# Nanobody substitutions against an Actinomycetota HMA domain-containing protein

The target, an HMA domain-containing protein from Actinomycetota: MSTSFVVEEAGCESCAALVRESLEPLGTVESVEIDEAADVSRVVLSGAVTEAEVGAALAEASEGVGHAYRVRPGSWSD

The starting nanobody, numbered sequentially along its chain: QVQLQESGGGLVQAGGSLRLSCAASGTTSNIRRTGWYRQAPGKEREFVAAILFRGTTNYADSVKGRFTISRDNAKNTVYLQMNSLKPEDTAVYYCAVSAGEPLSRSFDKYWGQGTQVTVSS

The predicted pose of the binder on its target:
């Protein structure tokens, strides 16, 4: 089962790499597509994960990086 | 399942250096992130530095250029080298690890007991 969502403030390559690494414990990261103009990354993750679990991982990933990564409200699709 | 023991704290004059250690034991193979945090009296705990499984490091702005986080995987130990210490660095320093397995819905955070760092002017 694949889950998709949009991560805000993650429109750069280094942001996308950090987001990918931070989500790996929750499931297989199938793709991370960067949308620089919108300053987001679009993530597809396989596994039975919840939006709350992804949110917690992103909040931790935001420490020390100058971004507030979070799942865009309404973007969660599983 | 993970136990953490901090060490290396103490009293030091401003401008001095200390090296903190965070030794992990127990089920350590699934640690994905180790972080240092600090809490001064009357303040909220704040992030200091982190090192991720693949070696990425992040620092709070207040310590960049002065503190360095590193890891020795053979000893399951993460270090915080603190140089050019200032009185405002005085706090109890805690290490914390985040552990999880791929394709598992586990995400656990474990904390040490803390070590006191006091920087006198």
């Amino acid at each position: 089962m694949s889950t998709s969502f949009v991560v805000e403030e993650a429109g750069c390559e280094s942001c996308a790499a950090l987001v990918r690494e931070s989500l790996e414990p929750l499931g297989t990261v199938e793709s991370v597509e960067i949308d620089e103009a919108a300053d987001v990354s679009r993530v597809v993750l396989s596994g039975a994960v919840t939006e709350a679990e992804v949110g917690a991982a992103l909040a931790e990933a935001s420490e020390g990086v100058g971004h507030a990564y979070r799942v865009r409200p309404g973007s969660w699709s599983d | 399942q993970v136990q953490l023991q901090e060490s290396g704290g103490g009293l030091v004059q401003a401008g001095g250096s200390l090296r903190l250690s965070c030794a992990a034991s127990g089920t350590t193979s699934n640690i994905r992130r180790t972080g240092w945090y600090r809490q001064a009296p009357g303040k909220e705990r704040e992030f200091v530095a982190a090192i991720l499984f693949r070696g990425t490091t992040n620092y709070a702005d207040s310590v960049k250029g002065r503190f360095t986080i590193s890891r020795d995987n053979a000893k399951n130990t993460v270090y915080l080298q603190m140089n050019s210490l200032k009185p405002e660095d005085t706090a109890v320093y805690y290490c914390a690890v985040s552990a999880g397995e791929p394709l598992s819905r586990s995400f656990d955070k474990y904390w040490g007991q803390g070590t006191q760092v006091t920087v006198s002017s």

All structures and outcomes described here are computed predictions rather than experimental measurements.

## 1. Positions 53, 98 and 102

Phe53→Arg/Ser98→His/Pro102→Phe underperforms the starting design in silico. Originally, Ser98 in CDR3 hydrogen-bonds to target Glu60, Phe53 grazes target Glu21, and Pro102 grazes target Glu24 and Pro25. The variant cannot be placed reliably, and no single substitution can be blamed.

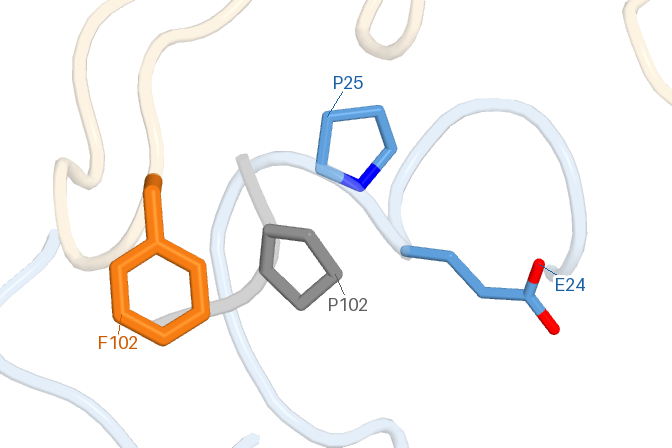
Pro102→Phe overlaid on the earlier pose near target Glu24 and Pro25, with the old side chain gray, the new one orange and target residues blue. The close-ups each come from a single predicted structure, whose polar contacts are dashed; the text goes by what most predictions agree on, which may be fewer bonds.

## 2. Position 58

Asn58→Leu, in CDR2, gives a predicted loss against the starting design. Asparagine rests on target Val65, a seemingly suitable neighbor for leucine, yet the variant's pose is uncertain. The contacts do not explain this.

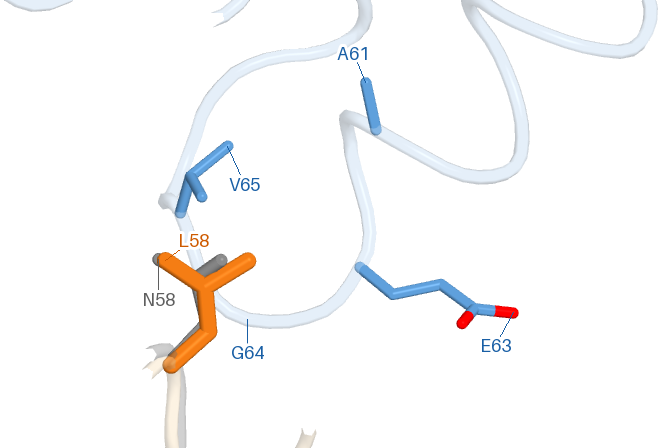
Asn58→Leu overlaid on the earlier pose near target Glu63, Gly64 and Val65.

## 3. Positions 52, 58 and 98

With Leu52→Phe/Asn58→His/Ser98→Arg, the nanobody is less likely to bind, by the model. The original residues meet target Glu21, Val65 and Glu60, respectively. Every replacement is larger, so crowding could explain why no dependable pose emerges.

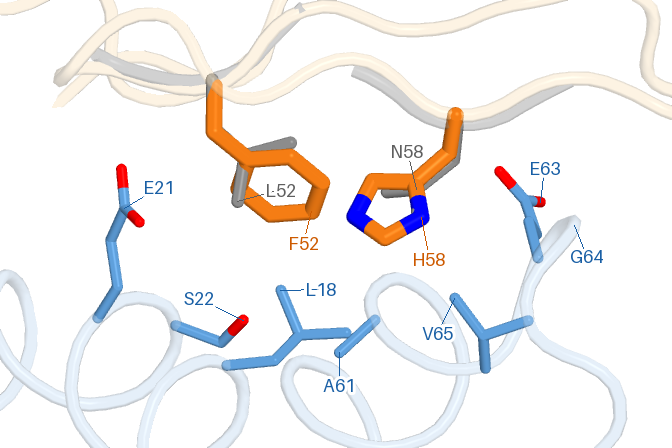
Leu52→Phe/Asn58→His overlaid on the earlier pose near target Leu18, Glu21 and Val65.

## 4. Position 53

Phe53→Tyr leaves predicted binding essentially unchanged, and the starting design is retained. Either ring only brushes target Glu21 from CDR2, so the added hydroxyl apparently contributes little.

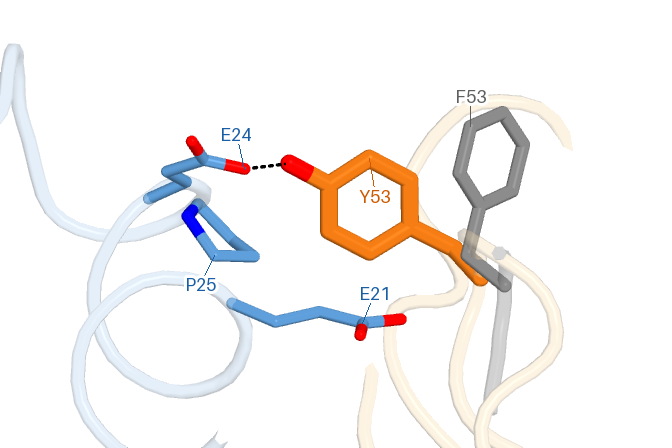
Phe53→Tyr near target Glu21, Glu24 and Pro25.

## 5. Position 98

Ser98→Ala is predicted to weaken binding. It removes just the hydroxyl that hydrogen-bonds to target Glu60, and the pose becomes unreliable. Since alanine adds no bulk, the bond itself probably matters.

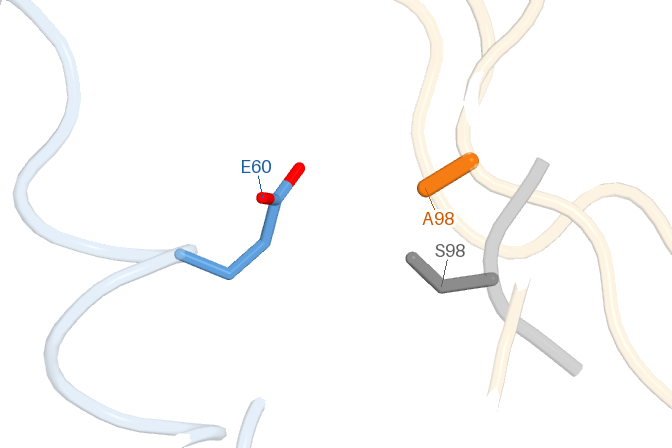
Ser98→Ala beside target Glu60.

## 6. Position 52

Leu52→Ser underperforms in silico. Leucine in CDR2 lies against target Glu21, whose side chain has a nonpolar stem despite its charged tip. Small, polar serine presumably cannot cover that surface, and the variant has no well-defined placement.

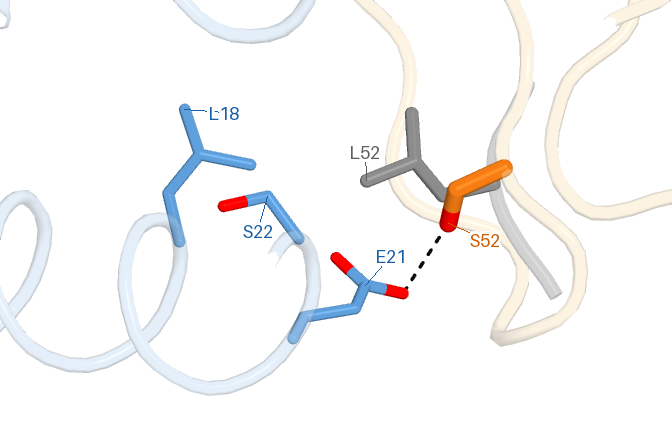
Leu52→Ser near target Leu18, Glu21 and Ser22.

## 7. Position 32

Arg32→Ile is predicted to diminish binding. This CDR1 arginine forms a salt bridge with target Glu60, hydrogen-bonds to the backbone of target Ser22 and leans on target Pro25. Isoleucine can supply neither polar interaction, which may be why the model cannot settle on a pose.

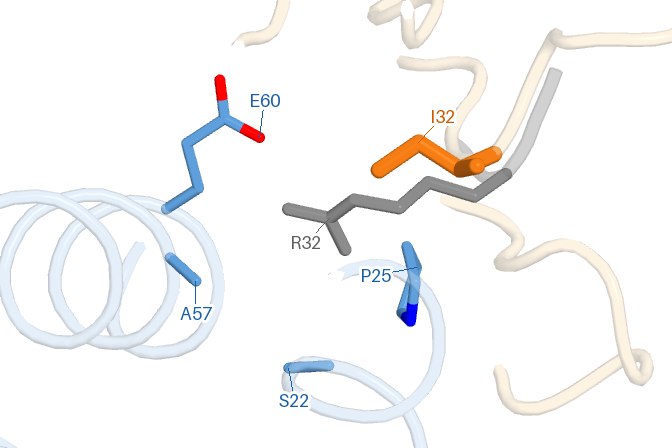
Arg32→Ile among target Ser22, Pro25, Ala57 and Glu60.

## 8. Positions 33, 105 and 107

Arg33→Tyr/Arg105→His/Phe107→Arg brings a predicted loss. Beforehand, Arg33 and Arg105 form salt bridges with target Glu63 and Glu53, respectively, while Phe107 rests on target Glu60. The variant's placement is uncertain. Removing those charge pairs is a plausible cause, though not an isolated one.

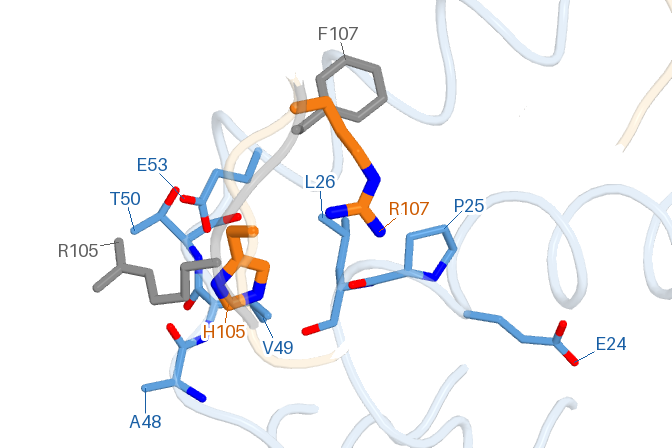
Arg105→His/Phe107→Arg overlaid on the earlier pose near target Pro25, Ala48 and Glu53.

## 9. Positions 33, 56 and 98

Arg33→Lys/Thr56→Phe/Ser98→Phe makes binding less likely, by the model. Lysine keeps the charge that pairs with target Glu63, but the phenylalanine side chains cannot reproduce the hydrogen bonds from Thr56 to target Glu21 and Ser98 to target Glu60. No trustworthy pose results.

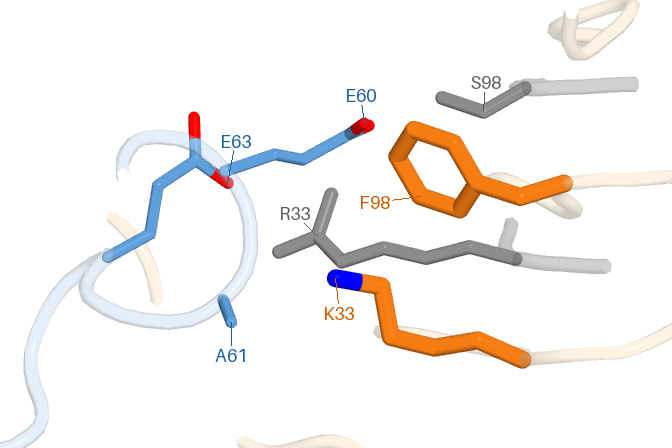
Arg33→Lys/Ser98→Phe near target Glu60, Ala61 and Glu63.

## 10. Positions 52, 98 and 104

The model predicts weaker binding for Leu52→Lys/Ser98→Asp/Ser104→Thr. Lysine replaces the nonpolar contact with target Glu21, and aspartate replaces the hydrogen-bond donor to target Glu60 with a potentially repelling charge. Ser104 has no stable contact to lose. The pose is unresolved, as is each substitution's share.

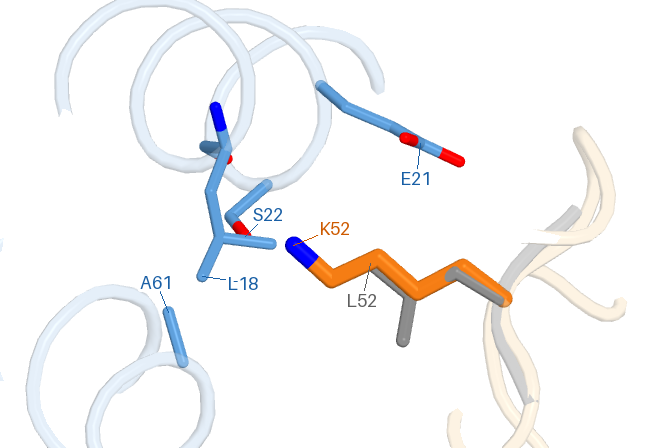
Leu52→Lys overlaid on the earlier pose near target Leu18, Glu21 and Ser22.

## 11. Position 56

Thr56→Asn, in CDR2, is a predicted loss, so the starting design remains the best design so far. Threonine hydrogen-bonds to target Glu21, whereas the variant has no reliable placement. Asparagine can also donate hydrogen bonds, so its different geometry may be responsible.

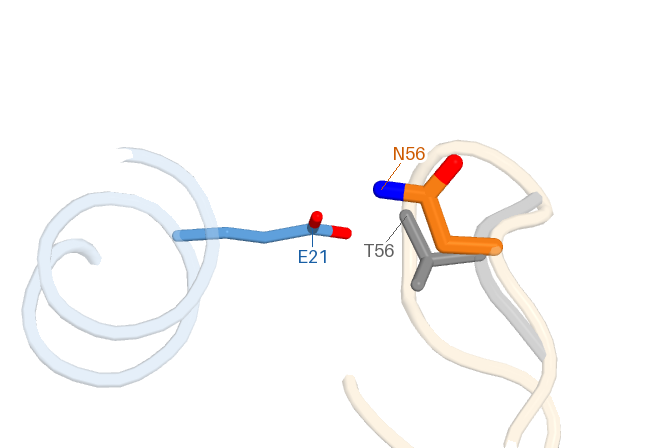
Thr56→Asn overlaid on the earlier pose beside target Glu21.

## 12. Position 100

Gly100→Phe is predicted to strengthen binding and is carried forward. Glycine makes no lasting contact, whereas the new CDR3 ring sits against target Pro25 and Leu26, probably burying a nonpolar helical patch. Binder Arg32 gains a salt bridge with target Glu24, and binder Arg105 a hydrogen bond to the Leu26 backbone, although binder Lys109 loses its salt bridge with target Glu60.

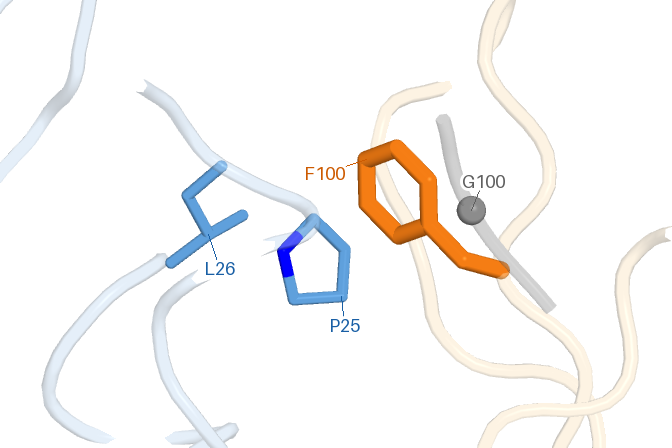
Gly100→Phe beside target Pro25 and Leu26.

## 13. Position 58

Asn58→Leu, now alongside Phe100, outperforms the best design so far in silico and is kept. Like asparagine, leucine contacts target Val65, a good chemical match for it. Binder Arg32 and Arg33 gain hydrogen bonds to the backbones of target Glu21 and Glu63, respectively. Binder Phe107 gains contact with target Glu60, while framework Phe47 loses contact with Glu63.

The same substitution underperforms in step 2. Phe100 is the only difference, and may steady the pose enough for leucine to help.

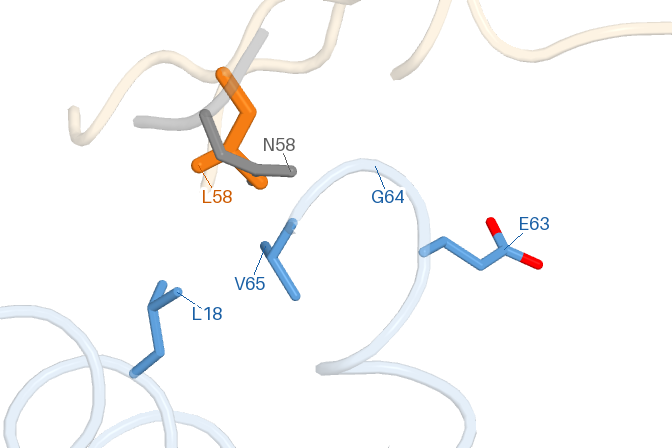
Asn58→Leu near target Leu18, Gly64 and Val65.

## 14. Positions 53, 101 and 107

Phe53→Ala/Glu101→Ile/Phe107→Tyr is predicted to boost binding and becomes the best design so far. Position 53 keeps a backbone hydrogen bond to target Glu21, which needs no ring. Position 101 has no persistent contact either way, though losing its charge may suit this acidic target. Tyr107 retains contact with target Ala57 and Glu60, leaves Pro25, and meets Ser22, hydrogen-bonding to its backbone.

Binder Arg32 adds a salt bridge with Glu21. Binder Arg33 gains contact with target Leu18 and a hydrogen bond to Ser22, giving up its Glu63 salt bridge and its bonds to the Glu60 and Glu63 backbones. The credit belongs to the substitutions jointly.

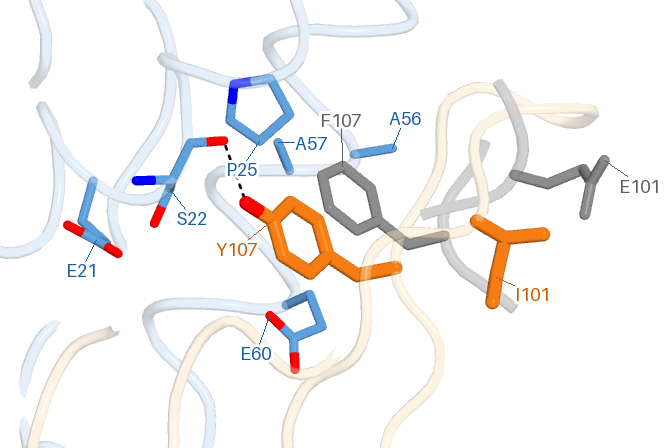
Glu101→Ile/Phe107→Tyr with target Ser22, Pro25, Ala57 and Glu60.

## 15. Position 104

Ser104→Thr makes no appreciable difference in silico and is not kept. Neither residue steadily engages the target from this CDR3 position, and a new contact between binder Arg54 and target Glu24 brings no evident benefit.

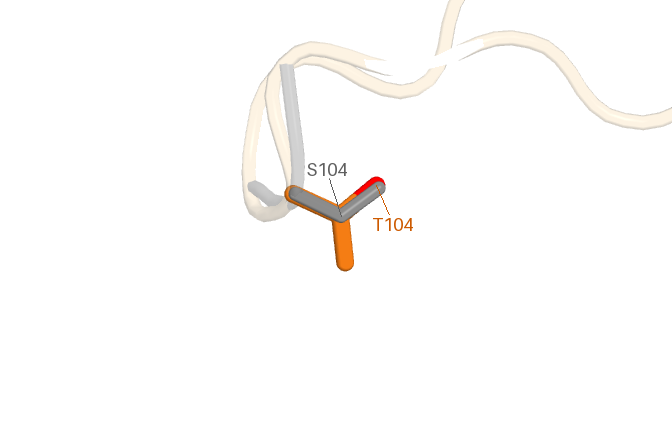
Ser104→Thr, with no target residue close enough to be drawn.

## 16. Positions 33, 52 and 58

Arg33→Gln/Leu52→Phe/Leu58→Ile produces a large predicted loss and is discarded. Arg33 touches target Leu18 and Ala61, hydrogen-bonds to Ser22 and forms a salt bridge with Glu60; neutral glutamine merely skims Glu60. Phe52 keeps target Leu18 but loses Glu21. Ile58 also keeps Leu18, exchanging target Ser14 for Val65.

New contacts from binder Arg54 to Glu21 and binder Ser98 to Glu60 do not compensate. Losing the arginine is a likely cause, but is not tested alone.

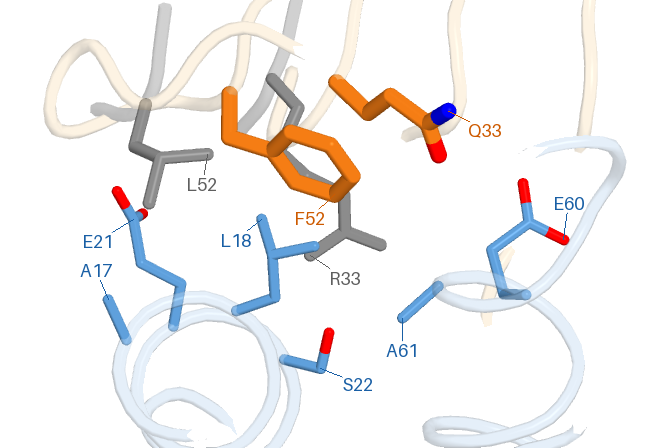
Arg33→Gln/Leu52→Phe near target Leu18, Glu21, Ser22 and Glu60.

## What the predictions favor

The best design overall comes from step 14 and carries Phe53→Ala/Asn58→Leu/Gly100→Phe/Glu101→Ile/Phe107→Tyr. It far outperforms the starting design in silico, with moderate confidence in the modelled interface.

Its sequence is: QVQLQESGGGLVQAGGSLRLSCAASGTTSNIRRTGWYRQAPGKEREFVAAILARGTTLYADSVKGRFTISRDNAKNTVYLQMNSLKPEDTAVYYCAVSAFIPLSRSYDKYWGQGTQVTVSS

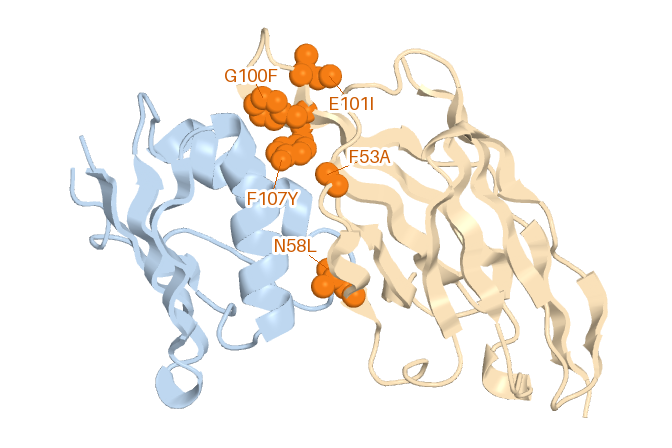
The final complex, with the target pale blue, the binder pale orange and side chains that differ from the start as orange spheres.

The predictions favor positive charges facing the target's glutamates: binder Arg32 at Glu21 and Glu24, Arg33 at Glu60, Arg54 at Glu24, Arg105 at Glu53 and Lys109 at Glu63. Of these, only Arg32 is tested alone.

They also favor nonpolar cover on the target's helices, with binder Phe100 over Pro25 and Leu26, and leucines at binder positions 52 and 58 against Leu18, the latter helping only once Phe100 is present. Position 98 suits a small hydroxyl donor to target Glu60, and Tyr107 offers both a ring and a bond to target Ser22. Binder positions 53 and 104 appear more tolerant.

By the model, a binder should avoid neutralizing the CDR1 arginines, replacing Ser98, making position 52 small and polar, or, at least in the starting design, exchanging Thr56 for asparagine.